The target was a PD-(D/E)XK nuclease domain-containing protein from Salinivibrio. Its site comprised a helix end and the acidic loop following it, together with neighboring strands and loops.

Target sequence: MSRQELVQQVEQTLIGLGFTENKSASVMCYRKNVSYPGLIQGQNSHAHFLVYAPRGTLQINVKFQQTSGTAIEKLAYCADDAETTEFDRYVVVCGGEQLLRNNCAINYLRSRQHRAPKLLPTTIDMLGHYLAPYLDPRAA

The starting binder was an antibody Fv: VH: QVQLKESGPGLVAPSQSLSITCTVSGFSLAGDNIHWVRQPPGKGLEWLGVIRVGDITNYNSALMSRLSINRDNSKSQVFLKLNSLQTDDTAIYYCARRKEGLGLGFGYWGQGTLVTVSA VL: DIQMTQSPASLSASVGETVTITCRASENDGVILAWYQHKQGKSPQLLVYNIDELAEGVPSRFSGSGSGTQFSLKINSLQPEDFGSYYCQHSAIYTRTFGGGTKLEIK

This is the structural model for those sequences.
Amino acid sequence: MSRQELVQQVEQTLIGLGFTENKSASVMCYRKNVSYPGLIQGQNSHAHFLVYAPRGTLQINVKFQQTSGTAIEKLAYCADDAETTEFDRYVVVCGGEQLLRNNCAINYLRSRQHRAPKLLPTTIDMLGHYLAPYLDPRAA
Amino acid sequence: QVQLKESGPGLVAPSQSLSITCTVSGFSLAGDNIHWVRQPPGKGLEWLGVIRVGDITNYNSALMSRLSINRDNSKSQVFLKLNSLQTDDTAIYYCARRKEGLGLGFGYWGQGTLVTVSA
Amino acid sequence: DIQMTQSPASLSASVGETVTITCRASENDGVILAWYQHKQGKSPQLLVYNIDELAEGVPSRFSGSGSGTQFSLKINSLQPEDFGSYYCQHSAIYTRTFGGGTKLEIK
């Protein structure tokens, strides 16, 4: 499995929940590959997905590392970025054998949730479960 | 209860610097982003900039050479500084914050403080 | 930078009438749109977020709509308290752009 295949699986999860790709910020829509000002002046960060659910707006990023690479080294940036988010949730979908080994990426990101309460580390298998509460119409 | 309150100098001469303080209460400043907005007399609202968690700032590009935003989390204060004042910097200045559950809309605003730039 | 073109700049209407204010975005680049009411001597008040969601406590005579680059605020059955200025706002992530505003005068 590749990072692109994991990104596609995230998109298929969104489609399966009833979301439609649309550049508008309408409820039940999502956008792909959205650029925004990053943590360093003059440099941008990117959201793989922005999701406009009935109960909130979520950013979803994918981190993937099967063997060697730099995804593990970028987990600290994700946690710092999640601290600054204006969205209701900052979701990090972790994949690949090296990143998931001994739950290390998930545990690291969970250790940062005290400072980044909107940060939600997950796997593709659990993504739909964590998104489901956002699909309920607004409660009174 | 979330509250924001601006305090500023009232009257300032051209070419000088403007400093405005936004004092916040009812939330932890360290964990939130604070925006600044102004309204010149007879004109519309203008977004000036934001200070984010970690003291990261983003500014309106038209003003960024003269504008800085800083904060002191221990005092629950955010500071707006605008250098090289011109008379068209006369405005009511507001600080504002996003309210959870209202998208990216500003659900919390201060009362505003009028600053007049006049010789 | 996305520009927001708001029209009309001013509008007069009678109590009980229905009015529509429009905003056009210069690009269809992920417009997250809000509407504010701003009365003289008061702070701006959020009316609509995410294009068509009413903020807490806003009367149902207000409604937002739009898609792509074209957006509207509609006020049904105007009341005396509805006079003032109205602004659309585009939110990028972190940065914001206001429309030029519409002054609504009630006659």
């Amino acid at each position: 499995m590749s990072r692109q295949e994991l990104v596609q699986q995230v998109e298929q999860t969104l489609i399966g929940l009833g979301f439609t790709e649309n550049k508008s910020a309408s409820v039940m829509c999502y956008r792909k590959n959205v650029s925004y000002p990053g943590l360093i002046q003059g440099q941008n960060s990117h959201a793989h997905f922005l999701v406009y659910a009935p109960r909130g707006t979520l950013q979803i990023n994918v981190k993937f590392q099967q063997t060697s690479g730099t995804a593990i080294e970028k987990l600290a940036y994700c946690a710092d970025d999640a601290e600054t988010t204006e969205f209701d949730r900052y979701v990090v979908v972790c994949g690949g054998e090296q990143l998931l080994r001994n739950n290390c990426a998930i545990n690291y990101l969970r250790s940062r949730q005290h400072r980044a309460p909107k940060l939600l580390p997950t796997t593709i298998d659990m993504l739909g479960h964590y998104l489901a509460p956002y699909l309920d119409p607004r409660a009174a | 209860q979330v509250q924001l309150k601006e305090s500023g100098p009232g009257l300032v001469a051209p070419s000088q610097s403007l400093s405005i303080t936004c004092t916040v209460s009812g939330f932890s400043l360290a964990g939130d982003n604070i925006h600044w907005v102004r309204q010149p007399p007879g004109k519309g609202l203008e977004w000036l900039g934001v200070i984010r968690v970690g003291d990261i700032t983003n500014y309106n590009s038209a003003l960024m050479s003269r504008l800085s935003i800083n904060r002191d989390n221990s005092k629950s204060q955010v500071f707006l500084k605008l250098n090289s004042l011109q008379t068209d910097d006369t405005a009511i200045y507001y600080c504002a914050r996003r309210k959870e559950g209202l998208g990216l809309g500003f659900g919390y605003w201060g009362q505003g403080t009028l600053v007049t730039v006049s010789a | 930078d996305i520009q927001m073109t708001q029209s009309p700049a001013s509008l007069s209407a009678s109590v009980g009438e229905t009015v529509t204010i429009t905003c056009r975005a210069s690009e269809n680049d992920g417009v997250i749109l809000a509407w504010y009411q701003h009365k003289q001597g008061k702070s701006p008040q959020l009316l609509v977020y995410n294009i068509d969601e009413l903020a807490e406590g806003v009367p149902s005579r207000f409604s937002g709509s739009g898609s792509g680059t074209q957006f509207s605020l509609k006020i049904n059955s105007l009341q005396p308290e509805d006079f003032g200025s109205y602004y659309c706002q585009h939110s990028a992530i972190y940065t914001r752009t206001f429309g030029g505003g519409t002054k609504l005068e009630i006659k």

All structures and outcomes described here are computational predictions, and none was checked by experiment. Residues are numbered sequentially along each chain, with antibody positions marked VH or VL and unmarked residues belonging to the target. Each step made a swap in the current lead, the best design up to that point, which at first was the starting Fv.

The first swap, VH V53->L in CDR-H2, was disfavored by the calculation. Valine had rested against E83 and T84 on the target helix, and leucine met the same pair. The longer side chain found no new partner and may have fitted less well there. Contacts gained by VL with K23 and R31 did not compensate, so valine stayed.

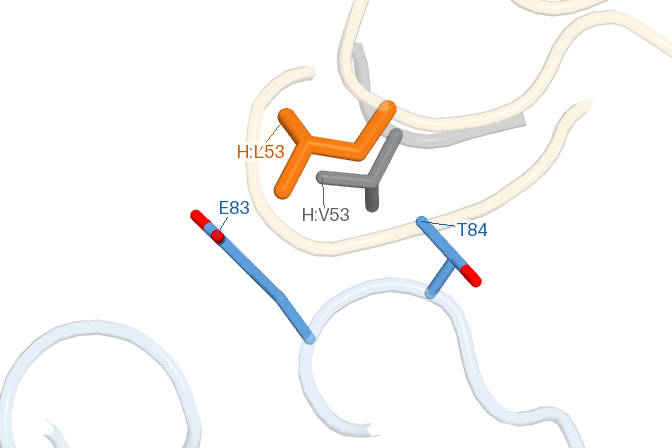
VH V53->L is shown beside E83 and T84, with the old side chain in gray, the new one in orange and target residues in blue. Dashes in these pictures mark polar contacts in a single prediction; the text follows the consensus of the predictions, so the two can differ.

With VL I93->M in CDR-L3, predicted affinity was essentially unchanged. Both side chains lay against the hydrophobic patch formed by Y36, L50 and F87. In this background the patch appeared to accept branched and flexible nonpolar groups about equally, and isoleucine was retained.

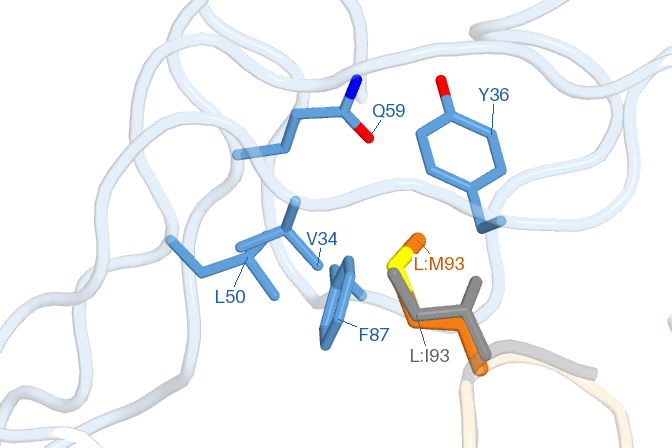
VL I93->M is shown with target residues including Y36, L50 and F87.

VH R52->N in CDR-H2 produced a large predicted loss. Arginine had formed hydrogen bonds to T84 and to the backbone of P37 and G38, linking two separate stretches of the target. The asparagine variant could not be placed reliably on the target, so its contacts were unknown. A short amide probably could not span the same distance, and the swap was dropped.

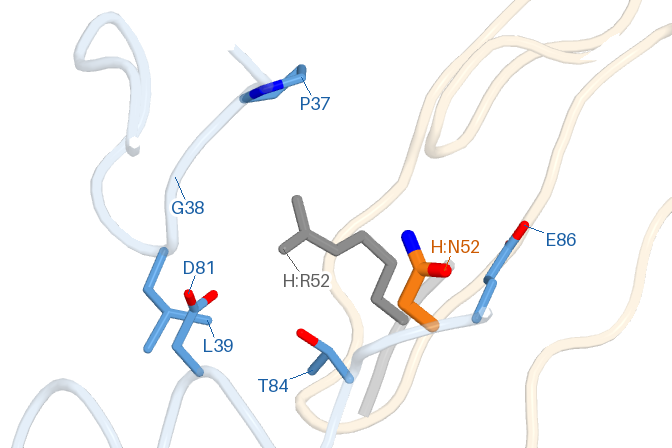
VH R52->N is shown near target residues P37, G38 and T84.

At the same position, VH R52->Y was strongly disfavored, and arginine remained. Again the calculation gave no dependable arrangement of the complex. Since neither a small amide nor a large aromatic ring substituted, the position likely depended on arginine's combination of reach and multiple hydrogen-bond donors.

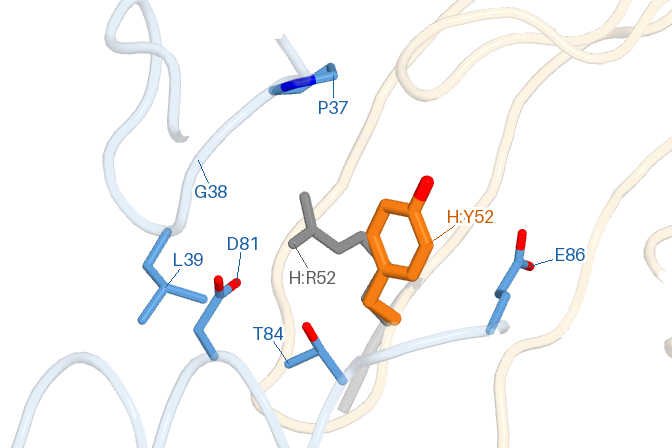
VH R52->Y is overlaid on the earlier design's pose, near P37, G38 and T84.

The predicted effect of VL D29->N in CDR-L1 was neutral, leaving the current lead in place. Removing the negative charge ended a salt bridge with R31, but the backbones of VL N29 and VL G30 now hydrogen-bonded to that arginine, and VL I51 touched S24. Either these contacts offset the loss or the salt bridge had contributed little.

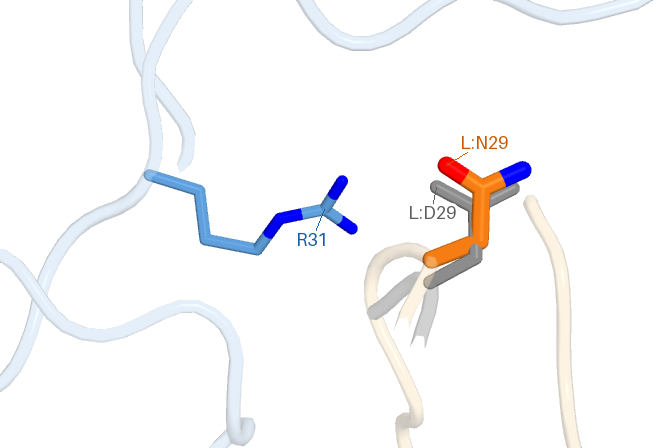
VL D29->N is shown with target residue R31.

Next along that loop, VL G30->E made the modelled interface deteriorate and was discarded. Glycine had only grazed K23 and R31, whereas glutamate lay against R31 and formed a salt bridge with it. The contacts therefore did not explain the result. Possibly the loop needed glycine's conformational freedom, or the ion pair failed to repay the cost of shedding water.

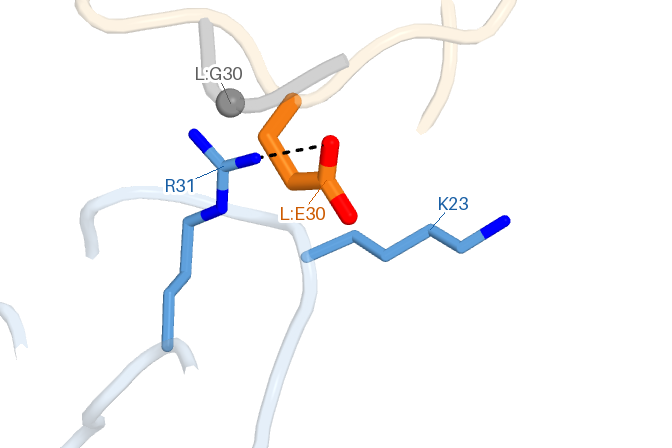
VL G30->E is shown beside target residues K23 and R31.

Predicted affinity fell with VL Y94->L in CDR-L3. Tyrosine had fitted against Y36, T84, T85 and E86 while hydrogen-bonding to both the side chain and backbone of T84. Leucine made only glancing contact with P37, T84 and E86, and the salt bridge from VL D29 to R31 also disappeared. This location seemed to suit a broad ring with a polar tip, so tyrosine was kept.

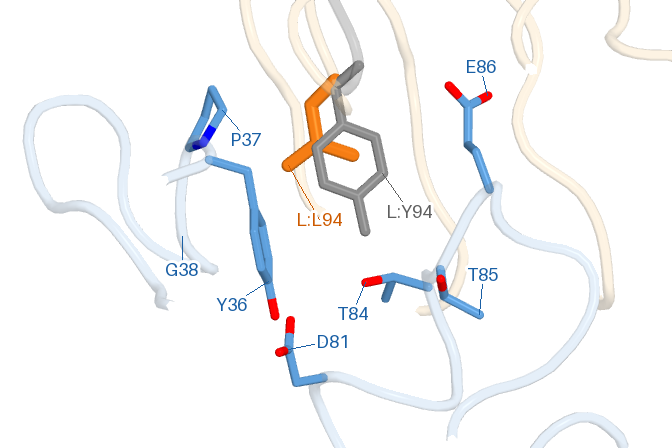
VL Y94->L is shown among target residues including Y36, P37, T84 and E86.

VH G105->P in CDR-H3 had a negative predicted effect and was not adopted. Neither residue touched the target consistently, and the contacts gained by VL with R31 and S24 offered no explanation. Proline restricts backbone angles and lacks an amide hydrogen, so it may have disturbed the shape of a loop whose other residues met the target.

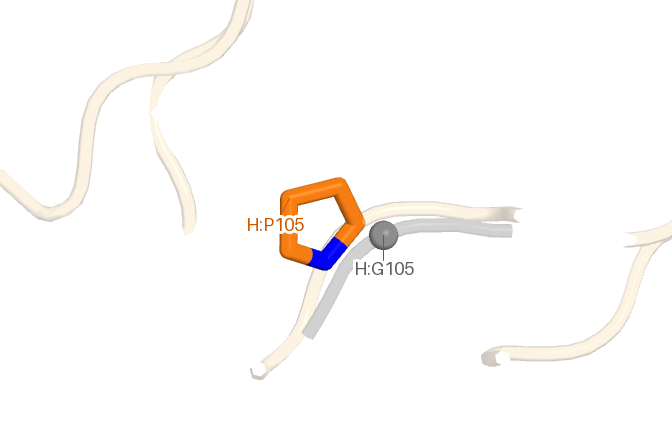
VH G105->P is shown with no target residue near enough to be drawn.

VH G101->Y, also in CDR-H3, gave a predicted gain. The glycine backbone had hydrogen-bonded to R138; with tyrosine, the backbone bonded to D88 instead, and the residue also packed against that aspartate. Elsewhere, VL I51 gained contact with S24 and VL D29 lost its salt bridge to R31. Fuller coverage of the acidic loop plausibly accounted for the improvement, and this variant became the current lead.

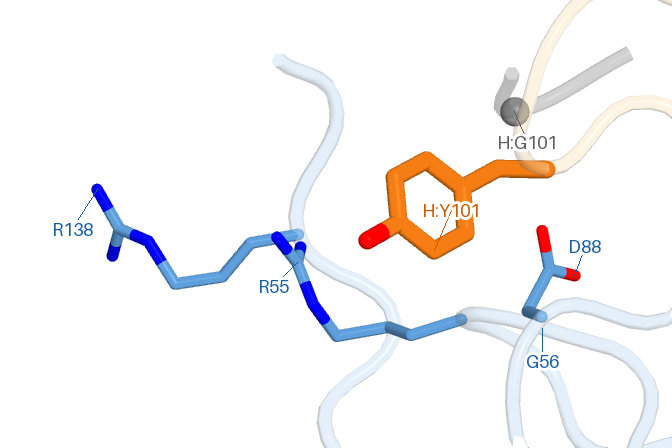
VH G101->Y is shown with target residues R55, G56, D88 and R138.

In that new background, VH R98->N in CDR-H3 caused predicted affinity to fall sharply. Arginine had lain along E86, hydrogen-bonded to its backbone and formed a salt bridge with D88. Asparagine offered only a hydrogen bond to E86. The backbone bonds from VH Y101 to D88 and from VL G68 to S24 vanished too, as did the contact of VL E53 with V27. A long cation apparently suited the acidic loop despite the like charge of nearby K118, and arginine stayed.

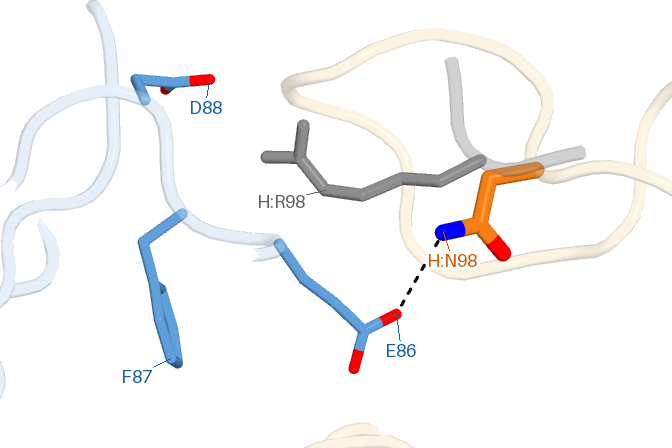
VH R98->N is shown beside target residues E86, F87 and D88.

VL E53->L in CDR-L2 left the modelled interface about as favorable as before and was not carried forward. Leucine leaned on V27 just as glutamate had, while VL N28 picked up a contact with K23. Giving a hydrophobic target residue a more hydrophobic neighbor thus brought no evident benefit.

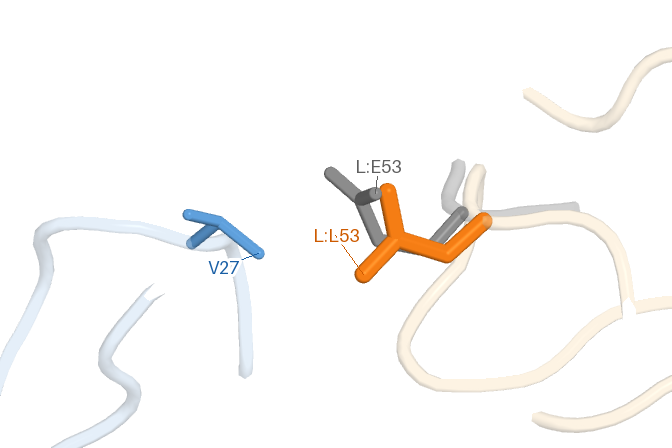
VL E53->L is shown with target residue V27.

Another swap there, VL E53->Q, was favored by the calculation and joined VH Y101 in the current lead. Glutamine kept the contact with V27, and VL I51 lost its contact with S24, so the contacts revealed no clear cause. Charge removal alone seemed insufficient, because leucine was also uncharged. A neutral but polar side chain may have suited the surroundings best.

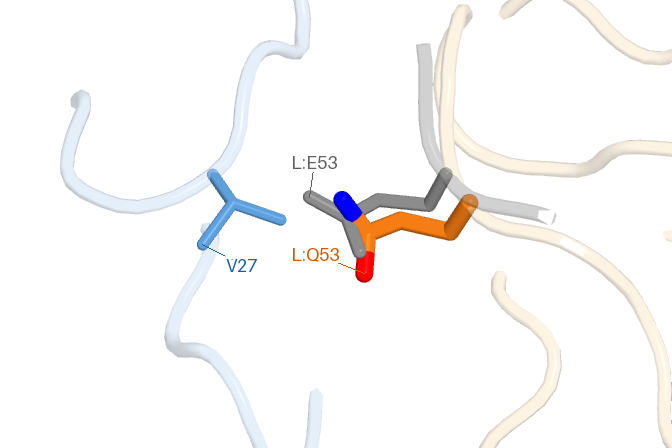
VL E53->Q is shown with target residue V27.

The modelled interface improved with VL R96->F in CDR-L3, which was added to the current lead. Arginine had formed a salt bridge with E86, whereas phenylalanine scarcely reached it, and a backbone hydrogen bond from VL Y94 to E86 was lost as well. However, VH N33 now packed against E86 and hydrogen-bonded to it. The glutamate may have been better accommodated by this change of partners, although the ring could also have helped packing within the antibody.

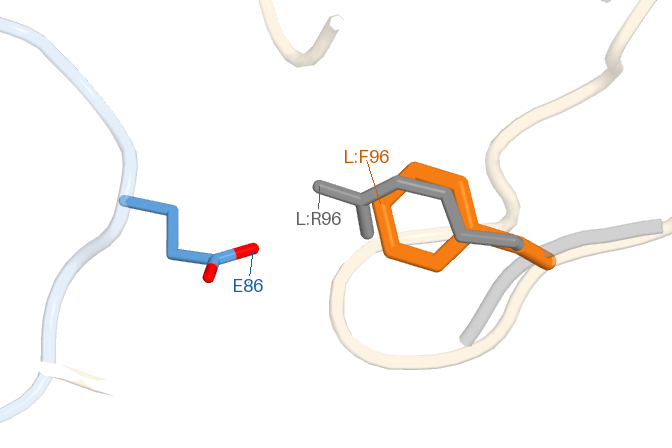
VL R96->F is shown beside target residue E86.

VL I93->M was then repeated in the updated design, where its predicted effect was negative. Isoleucine by now touched Y36 and F87; methionine added L50, and VH R98 gained contact with F87. Yet the hydrogen bonds from VH R52 to the G38 backbone and from VL Y94 to the T84 side chain were lost, along with the contact of VH N58 with P37. A swap tolerated earlier now seemed to unsettle other parts of the interface, so isoleucine remained.

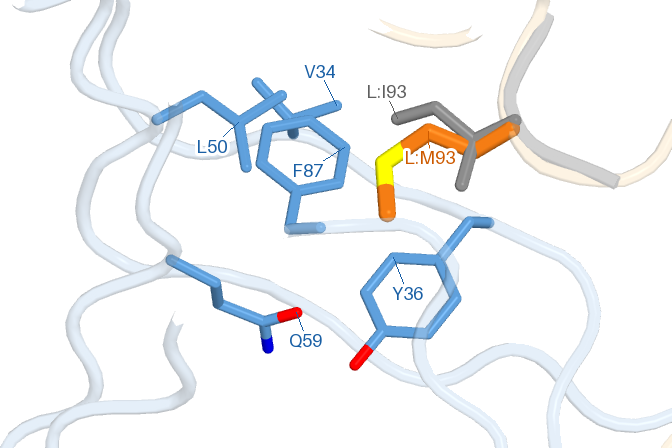
VL I93->M is shown in the updated design near Y36, L50 and F87.

VH R98->T in CDR-H3 brought a large predicted loss and was rejected. No trustworthy model of the complex emerged, so threonine's contacts could not be assigned. Like asparagine, it presumably lacked the length and charge that let arginine engage both the E86 backbone and D88.

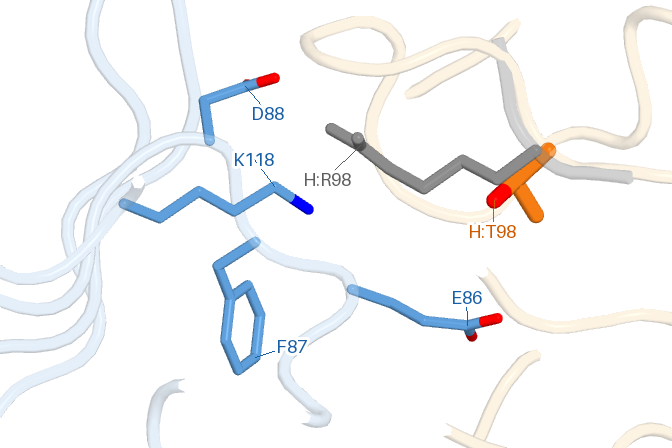
VH R98->T is overlaid on the earlier design's pose, near E86, F87, D88 and K118.

The best design overall carried VH G101->Y / VL E53->Q / VL R96->F. It showed a large predicted gain over the starting Fv, and its interface was modelled with confidence.

Final sequence: VH: QVQLKESGPGLVAPSQSLSITCTVSGFSLAGDNIHWVRQPPGKGLEWLGVIRVGDITNYNSALMSRLSINRDNSKSQVFLKLNSLQTDDTAIYYCARRKEYLGLGFGYWGQGTLVTVSA VL: DIQMTQSPASLSASVGETVTITCRASENDGVILAWYQHKQGKSPQLLVYNIDQLAEGVPSRFSGSGSGTQFSLKINSLQPEDFGSYYCQHSAIYTFTFGGGTKLEIK

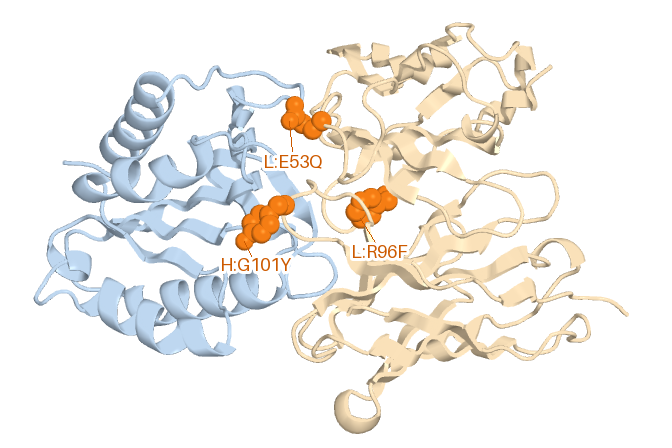
The whole final complex is shown with the target in pale blue, the antibody in pale orange and the swapped side chains as orange spheres.

For this target, the predictions favored a binder centered on the stretch from T84 to D88. The most sensitive positions tested were two arginines: VH R52, joining T84 to the backbone of P37 and G38, and VH R98, engaging E86 and D88. Around them, the calculation preferred tyrosine at VL 94 for packing and hydrogen bonds at T84, tyrosine at VH 101 against D88, and compact branched side chains at VH 53 and VL 93. It also favored neutral, polar glutamine at VL 53 beside V27, and phenylalanine at VL 96, with VH N33 and VH H35 supplying hydrogen bonds to E86.

The predictions argued against replacing either VH arginine, exchanging VL Y94 for leucine, lengthening VH V53 or VL I93, and introducing glutamate at VL G30 or proline at VH G105. Salt bridges alone were a poor guide to predicted affinity: adding one at R31 accompanied a loss, and giving one up at E86 accompanied a gain. Charged side chains were most clearly favored where they also hydrogen-bonded to the target's backbone.